# Supplementary Note: Modelled Effects of Single Mutations in an Antibody Fv Against a DUF2993 Domain-Containing Protein

## The target surface and the starting antibody

The surface covered by the antibody combines greasy and charged ground: exposed prolines and phenylalanines lie beside lysines on neighbouring strands, and a loop offers its backbone for hydrogen bonding. It belongs to a DUF2993 domain-containing protein from the PVC group of bacteria, and the sequence used may be one domain of a longer protein. The binder is an antibody Fv, made of a heavy and a light variable domain.

Target sequence: MTLSDVEIMAAATRAFEANKANIPAEARGKVKNLTLAFRPDTVVITGTLSMGFIPMPFEAHCEPSVRPDGETLALRIAKVKAAFFTGDGSSILSALMNQLQAVPEVAAENDTLLVRLPQLLARRGVAVEGRLSDVRVEPGALHVAIN

Starting antibody, heavy then light: VH: EVQLQQSGPELVQPGASVKISCKTSGYIPTKSAIHWVKQSHGKSLEWIGGILTDTGVTSYKQSFKDKATLTVDKSSSTAYMELNSLTSEDSAVYYCATGYYEYWGQGTLVTVSA VL: DILLTQSPAILSVSPGERVSFSCRASQSVKKHLHWFQQRINGSPRLLIEYVSDLMSGIPSRFSGSGSGTDFTLTINSVESEDIADYYCQQSYIGPATFGSGTKLEIK

Modelled complex:
Amino acid sequence: MTLSDVEIMAAATRAFEANKANIPAEARGKVKNLTLAFRPDTVVITGTLSMGFIPMPFEAHCEPSVRPDGETLALRIAKVKAAFFTGDGSSILSALMNQLQAVPEVAAENDTLLVRLPQLLARRGVAVEGRLSDVRVEPGALHVAIN
Amino acid sequence: EVQLQQSGPELVQPGASVKISCKTSGYIPTKSAIHWVKQSHGKSLEWIGGILTDTGVTSYKQSFKDKATLTVDKSSSTAYMELNSLTSEDSAVYYCATGYYEYWGQGTLVTVSA
Amino acid sequence: DILLTQSPAILSVSPGERVSFSCRASQSVKKHLHWFQQRINGSPRLLIEYVSDLMSGIPSRFSGSGSGTDFTLTINSVESEDIADYYCQQSYIGPATFGSGTKLEIK
Repeated sequence: MTLSDVEIMAAATRAFEANKANIPAEARGKVKNLTLAFRPDTVVITGTLSMGFIPMPFEAHCEPSVRPDGETLALRIAKVKAAFFTGDGSSILSALMNQLQAVPEVAAENDTLLVRLPQLLARRGVAVEGRLSDVRVEPGALHVAIN
Repeated sequence: EVQLQQSGPELVQPGASVKISCKTSGYIPTKSAIHWVKQSHGKSLEWIGGILTDTGVTSYKQSFKDKATLTVDKSSSTAYMELNSLTSEDSAVYYCATGYYEYWGQGTLVTVSA
Repeated sequence: DILLTQSPAILSVSPGERVSFSCRASQSVKKHLHWFQQRINGSPRLLIEYVSDLMSGIPSRFSGSGSGTDFTLTINSVESEDIADYYCQQSYIGPATFGSGTKLEIK
């Protein structure tokens, strides 16, 4: 199975819109303009963190893997970069994790996003038959092995 | 391919101002920043300040707050740095760079004559 | 502001030798330390970000190590194209600062 960054973004956007009323008020709107880019062995999440009225551009570089349950895509956030301000990025990580967990198919475990990929794709009418066994990332594409 | 093209060298008199341009071409993420960096002859690099290209929000090193003014023209993808009240201490090569320092302009030599 | 002290100021080595560049911070910058190369008449080029992450297109003979206050850039077999000035930069505590630089010469 091969998924483009456009396809993943479309599924994530649909899931977010369906669930935005469930986002706690303190988490709403802190992270904006989220996009995904696929690079060799890396999923890059880009966006802007609102620190009051000051926008802070960031990139989160994630290492993808498949969990043994055969249905979870794990995205371990290995690095967070801020384009404009200095700092260690911990505020960005916390805000990103809090906002994405509003999506029922997404959970957080320490620095890792756990994505129930078959359920997320089902929102777009894509049925996944079988178990996720492996993942590989190339520019513009996510390749997921199904057994 | 991303490219940063800076305006040409400037020879100016003390007390004058100069405005350096930095035009970005190629793929540019919607959220982007431009840094400005000074390099005096034979010396290291010194961060002047930066600007968010989407919003125009700026940040300056304290020593440059009264020396440099950063602006951006979003329609032309061009960032500008104006240096005012020039002295011989301002003679340097000035660089622009992208927000994560992945791409740099070619540099603009500013020479303040006696 | 964080002072980054690079030593030595000049390294002179033969082709094929291993060389190491030292960068010391006046206080901890954790792993927010980056390395740049600047050839004569050239613009700076980012070699390594976050201590050890090699940028795309940079030869594997370059590597970086360290944390906190002491950092090292290493070229394991120097080539003539490596003649340049090398700068470290920290991005942990504002304003971002650059080191004093080390000039690499090939004899």

Numbering is sequential along each chain shown, not a standard antibody scheme.

Everything reported here was computed, not measured: the structures are models, and each outcome rests on how a structure prediction model rated the interface, with no binding experiment behind it.

In the starting model, the heavy chain covered the greasy part of the site. Heavy Leu52 packed against target Pro55, Pro57 and Phe84, heavy Val57 against target Pro55, and heavy Tyr100 against target Glu59, Lys81, Ala82 and Ala83. The light chain supplied charge: light Glu49 formed salt bridges with target Lys79 and Lys81, light Asp53 with target Lys79, and light Lys30 with target Asp88. Each variant below was compared with the working design, meaning the best design up to that point.

## 1. Heavy chain: phenylalanine in place of Tyr100

This CDR-H3 mutation was predicted to be tolerated, leaving the working design unchanged. Heavy Tyr100 had hydrogen-bonded to the backbone of target Glu59 while packing on target Glu59, Lys81, Ala82 and Ala83. Phenylalanine kept all of that packing and added target Phe58, but the hydrogen bond was gone. The likely reason for the even result is that the aromatic ring, which both residues share, matters more here than the hydroxyl.

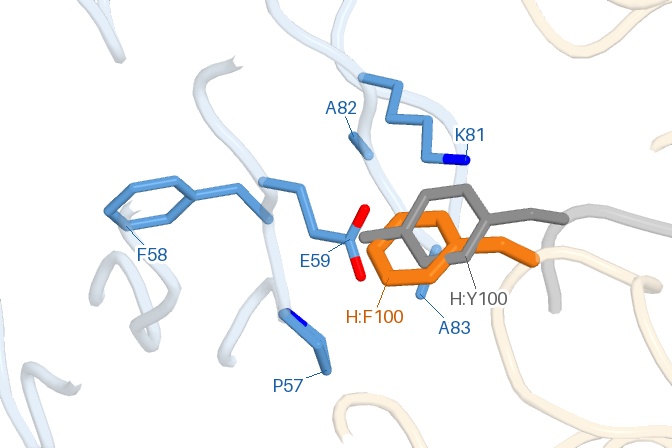
Phenylalanine in place of heavy Tyr100 (old side chain gray, new one orange), with target residues including Phe58, Glu59 and Lys81 in blue. These views use one predicted model apiece and draw its polar contacts as dashes; a bond that most other predictions lack is treated as absent in the text.

## 2. Heavy chain: threonine in place of Ile51

The calculation was indifferent to this CDR-H2 mutation, and the working design stayed as it was. Heavy Ile51 had only a marginal contact with target Phe84, and the threonine had no lasting contact with the target at all. A side chain that contributed so little could probably be exchanged at little cost.

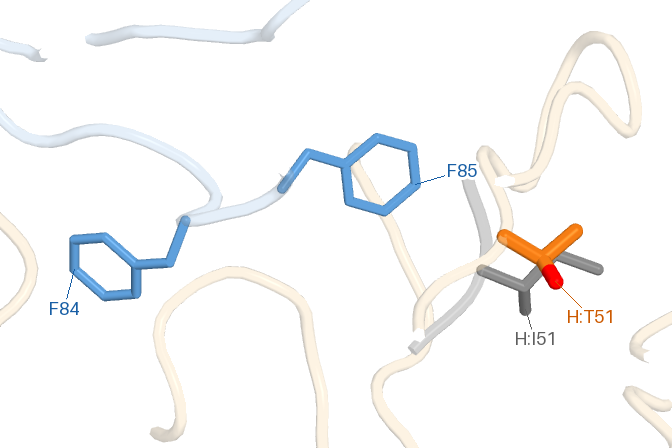
Threonine in place of heavy Ile51, shown with target Phe84 and Phe85.

## 3. Heavy chain: threonine in place of Gly99

By the model, this CDR-H3 variant was more likely to bind, and it became the new working design. Glycine had made only slight contact with target Ala83, whereas threonine packed against it. Elsewhere, light His32 gained packing and a hydrogen bond with target Thr86, and light Ser91 paired with the same residue backbone to backbone. Two contacts disappeared: heavy Ser59 with target Phe84, and the salt bridge from light Lys30 to target Asp88. The added side chain plausibly helped by filling space beside target Ala83, though the wider rearrangement may have contributed too.

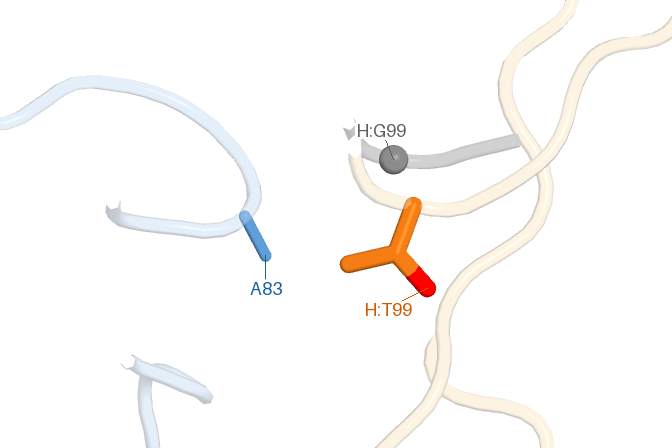
Threonine in place of heavy Gly99, shown with target Ala83.

## 4. Light chain: alanine in place of Gly94

This CDR-L3 variant was expected to be a weaker binder and was not carried forward. The contacts do not explain why. Light Gly94 had lain at the edge of target Phe85, and the alanine packed against that ring, while the salt bridge between light Lys30 and target Asp88 returned. On paper the interface gained, yet the prediction went the other way.

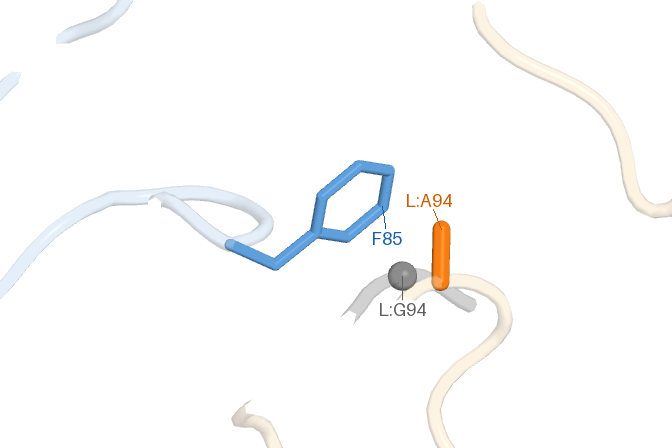
Alanine in place of light Gly94, shown with target Phe85.

## 5. Heavy chain: aspartate in place of Tyr100

The change to aspartate was predicted to be severely damaging, so the working design was kept. Heavy Tyr100 had been packing on target Glu59, Lys81 and Ala82, and with aspartate the model could not settle on a reliable placement of the antibody. Aspartate lacks the ring that phenylalanine had preserved at this position, and its negative charge would probably be unwelcome near target Glu59.

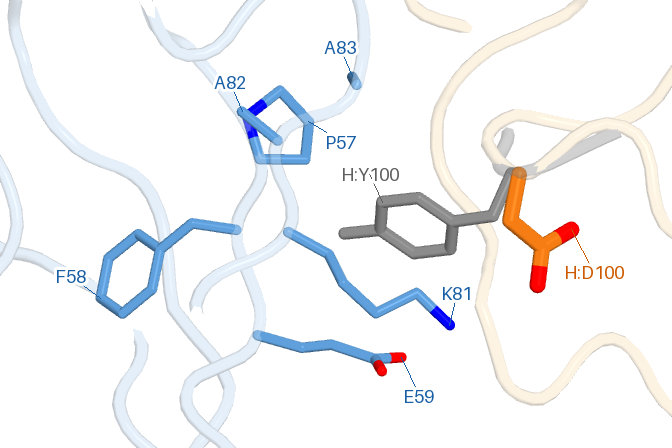
Aspartate in place of heavy Tyr100, with the variant laid onto the earlier design's pose, near target residues including Phe58, Glu59 and Lys81.

## 6. Heavy chain: phenylalanine in place of Ala33

This CDR-H1 mutation was disfavored by the calculation, and the working design was retained. Both alanine and phenylalanine packed on target Phe84, but the larger residue came with losses around it: heavy His35 and heavy Leu52 no longer packed on target Phe84, nor light His32 on target Thr86. A new hydrogen bond from heavy Tyr100 to the backbone of target Phe58 and a salt bridge from light Lys30 to target Asp88 did not make up for them. The ring was probably too bulky for a position shared with so many neighbours.

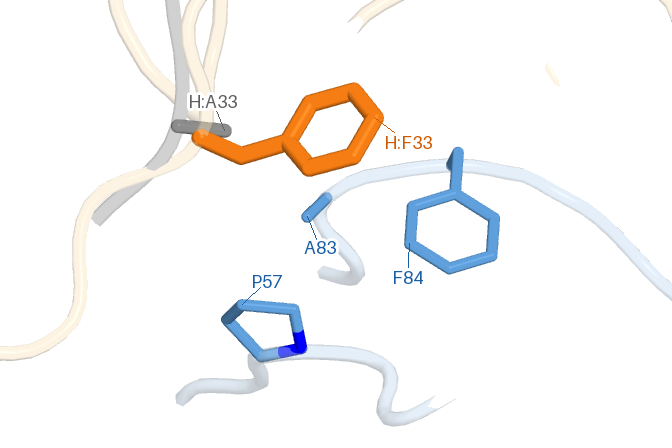
Phenylalanine in place of heavy Ala33, shown with target Pro57, Ala83 and Phe84.

## 7. Heavy chain: aspartate in place of Gly50

The modelled interface deteriorated sharply with this CDR-H2 mutation, which was not adopted. Heavy Gly50 had made only faint contact with target Phe84, but the aspartate variant gave no dependable binding arrangement. The likely problem is a larger, charged side chain introduced beside a greasy aromatic residue.

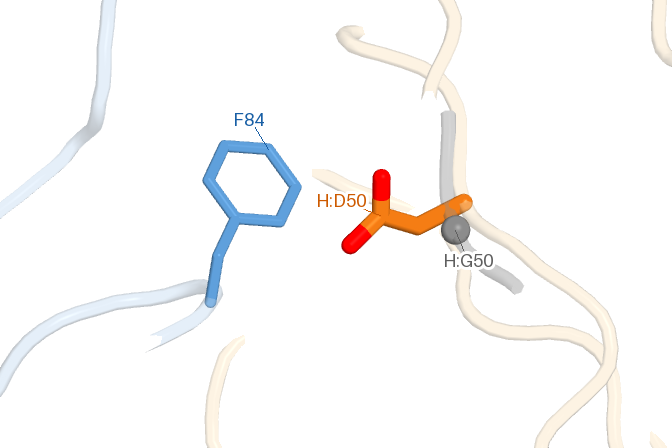
Aspartate in place of heavy Gly50, shown with target Phe84.

## 8. Heavy chain: threonine in place of Ala33

Threonine was predicted to be highly damaging here, and the working design did not change. The alanine's packing on target Phe84 could not be traced into the variant, because its predicted pose was unreliable. Like phenylalanine, threonine is larger than alanine, which again suggests limited room; it is also more polar, a poor match for target Phe84.

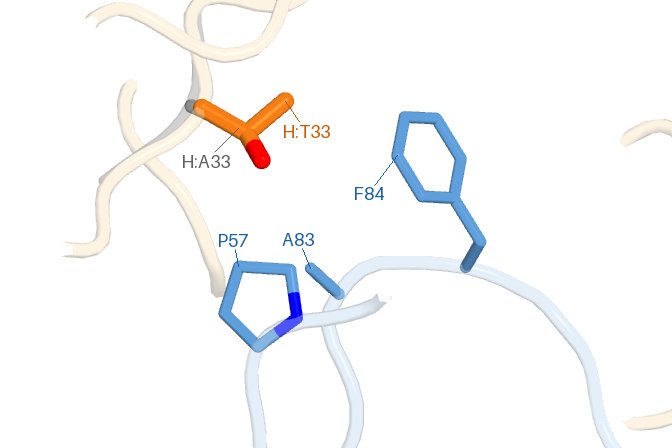
Threonine in place of heavy Ala33, shown with target Pro57, Ala83 and Phe84.

## 9. Light chain: glycine in place of Asp53

By the model, this CDR-L2 variant was far less likely to bind, so it was set aside. Light Asp53 had formed a salt bridge with target Lys79. Glycine has no side chain with which to replace it, and no trustworthy pose emerged. Loss of the negative charge opposite a lysine is the probable cause.

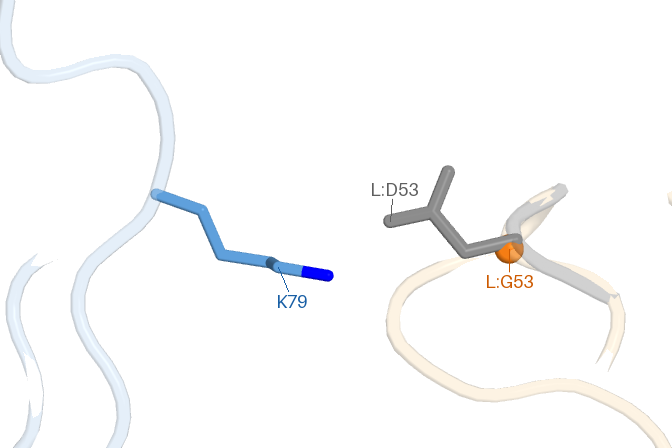
Glycine in place of light Asp53, with the variant laid onto the earlier design's pose, near target Lys79.

## 10. Heavy chain: glutamine in place of Leu52

This CDR-H2 variant was predicted to bind less well, and the working design stood. Heavy Leu52 had packed on target Pro55, Pro57 and Phe84; with glutamine, the model was unsure how the partners met. A polar side chain is presumably a poor substitute for leucine among three greasy residues.

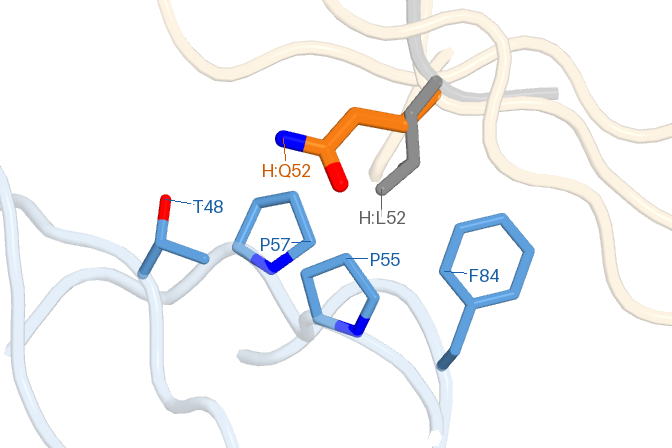
Glutamine in place of heavy Leu52, shown with target Thr48, Pro55, Pro57 and Phe84.

## 11. Heavy chain: glutamate in place of Leu52

Glutamate at the same position was expected to make a much weaker binder, a larger drop than glutamine had given, and was not kept. Once more, the leucine's packing on target Pro55, Pro57 and Phe84 gave way to an uncertain pose. Glutamate is close to glutamine in size but carries a full charge, which probably makes it still less suited to this greasy patch.

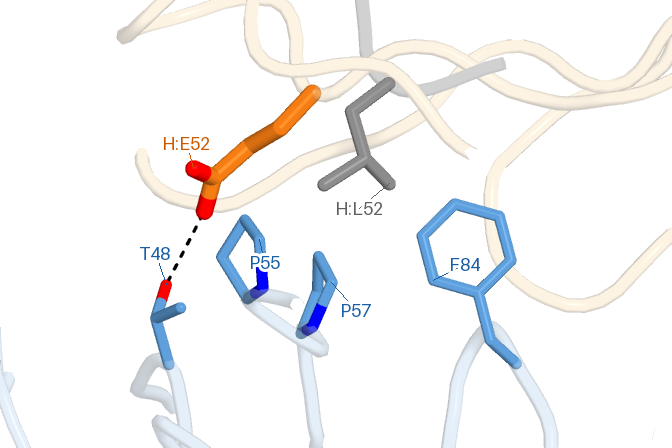
Glutamate in place of heavy Leu52, shown with target Thr48, Pro55, Pro57 and Phe84.

## 12. Light chain: aspartate in place of His32

This CDR-L1 mutation was predicted to be neutral, and the working design was left alone. Light His32 had both packed on and hydrogen-bonded to target Thr86. Aspartate kept the hydrogen bond but not the packing, so the polar contact may be the more important of the two.

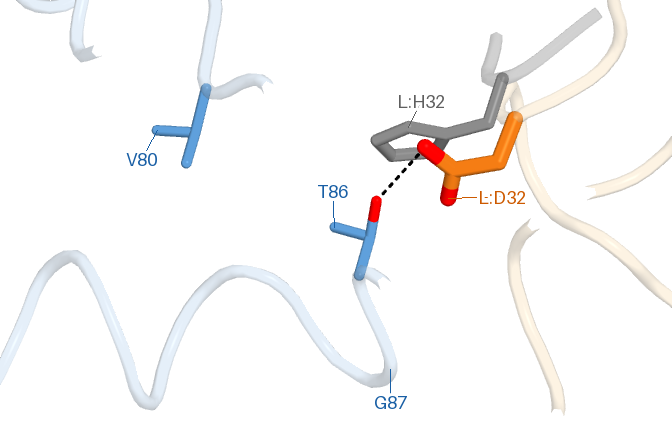
Aspartate in place of light His32, shown with target Val80, Thr86 and Gly87.

## 13. Light chain: aspartate in place of Glu49

Shortening this framework side chain made no appreciable difference to the prediction, and glutamate remained in the working design. Both residues formed salt bridges with target Lys79 and Lys81. The variant also gained packing by heavy Lys31 on target Pro57 and by heavy Ser59 on target Phe84, without a matching benefit. The shared negative charge probably accounts for the tolerance.

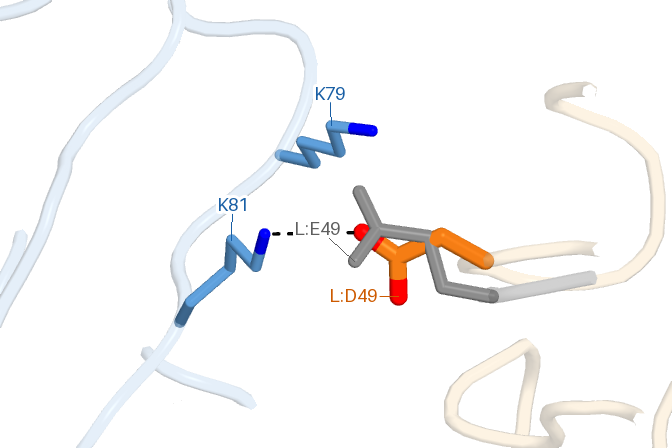
Aspartate in place of light Glu49, shown with target Lys79 and Lys81.

## 14. Heavy chain: asparagine in place of Lys31

This CDR-H1 variant was strongly favored by the calculation and became the working design. Heavy Lys31 had only packed on target Asn33. Asparagine hydrogen-bonded to target Thr48 and to the backbone of target Asn33 and Thr48, and packed on target Gly47. In addition, heavy Tyr100 packed on target Phe58 and hydrogen-bonded to its backbone, and heavy Ser59 packed on target Phe84. A compact, uncharged polar side chain appears well matched to this polar stretch.

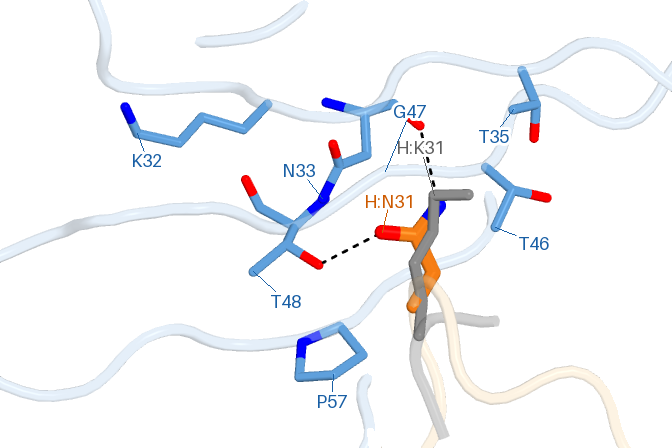
Asparagine in place of heavy Lys31, shown with target residues including Asn33, Gly47 and Thr48.

## 15. Heavy chain: tryptophan in place of Val57

The modelled interface improved with this CDR-H2 mutation, which was carried forward. Heavy Val57 had packed on target Pro55 alone, while tryptophan reached target Ile54, Pro55 and Phe84. Packing between light Tyr92 and target Asp88 was lost. The gain probably reflects the broader greasy surface that a large aromatic side chain can cover.

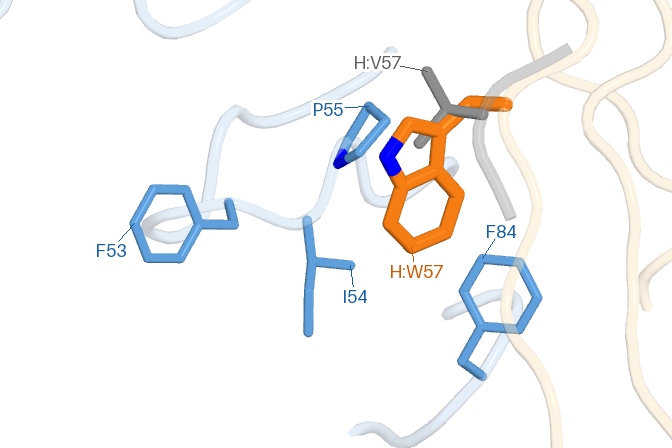
Tryptophan in place of heavy Val57, shown with target Phe53, Ile54, Pro55 and Phe84.

## 16. Heavy chain: leucine in place of Asn31

Leucine was predicted to be profoundly damaging, and asparagine was kept. The hydrogen bonds to target Asn33 and Thr48 vanished, as did the packing on target Gly47, and leucine held no stable contact of its own. Heavy Thr30 moved its packing from target Asn33 to Glu59, heavy Ser32 gained packing on target Pro57, and light Tyr50 lost its hydrogen bond to the backbone of target Val80. Leucine's side chain cannot hydrogen-bond, which probably explains much of the fall.

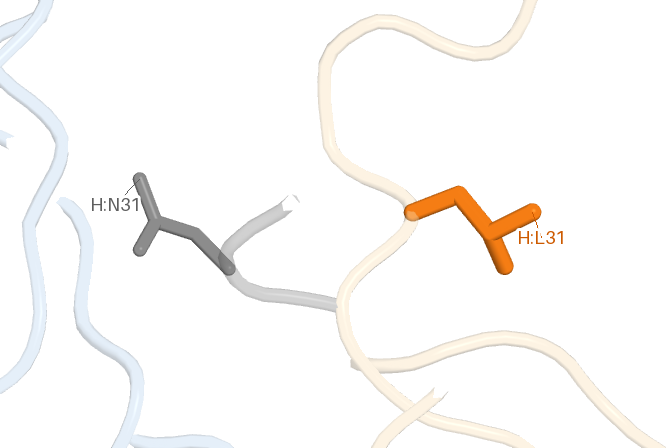
Leucine in place of heavy Asn31, with the old binder laid onto the new pose and no target residue close enough to be drawn.

## The final design

The best design overall was the one reached with tryptophan at heavy position 57. It differs from the start by three heavy-chain mutations: asparagine for Lys31, tryptophan for Val57 and threonine for Gly99. It is predicted to be a far stronger binder than the starting antibody, and its modelled interface is confident.

Final antibody, heavy then light: VH: EVQLQQSGPELVQPGASVKISCKTSGYIPTNSAIHWVKQSHGKSLEWIGGILTDTGWTSYKQSFKDKATLTVDKSSSTAYMELNSLTSEDSAVYYCATTYYEYWGQGTLVTVSA VL: DILLTQSPAILSVSPGERVSFSCRASQSVKKHLHWFQQRINGSPRLLIEYVSDLMSGIPSRFSGSGSGTDFTLTINSVESEDIADYYCQQSYIGPATFGSGTKLEIK

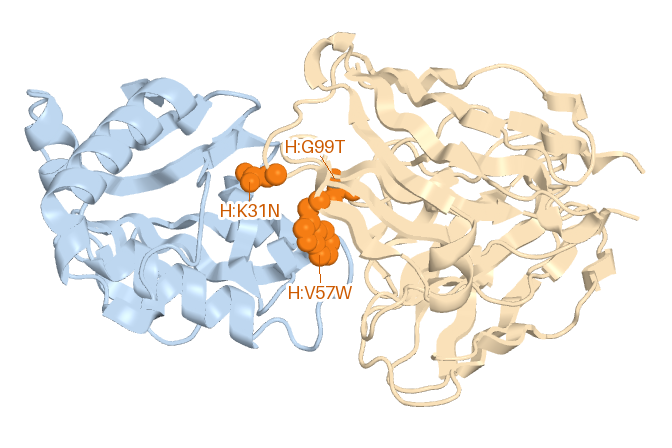
The whole final complex, with the target in pale blue, the binder in pale orange, and the side chains that differ from the start as orange spheres.

## What this target wants from a binder

The predictions favor a greasy heavy-chain surface against target Ile54, Pro55, Pro57 and Phe84. Heavy position 52 should stay leucine, since glutamine was worse and glutamate worse still, and position 57 gained from a broad aromatic residue. Position 100 appears to need an aromatic ring, with or without its hydroxyl. Position 33 is best left as alanine, and position 50 as glycine rather than aspartate.

Near target Asn33 and Thr48, heavy position 31 favors asparagine: lysine was predicted to be much weaker, and leucine failed badly. At position 99, threonine is preferred to glycine.

On the light chain, negative charge suits target Lys79 and Lys81. Either acid served at position 49, while aspartate at position 53 should not be cut back to glycine. Position 32 accepted histidine or aspartate, both of which hydrogen-bonded to target Thr86. Glycine is preferred to alanine at position 94, for reasons the contacts do not reveal. The salt bridge from light Lys30 to target Asp88 is a poor guide, since it was lost in one improved variant and regained in two weaker ones.

Above all, the predictions advise against placing charge or extra bulk close to target Phe84 without checking what it displaces: tryptophan fitted at position 57, but phenylalanine did not at position 33.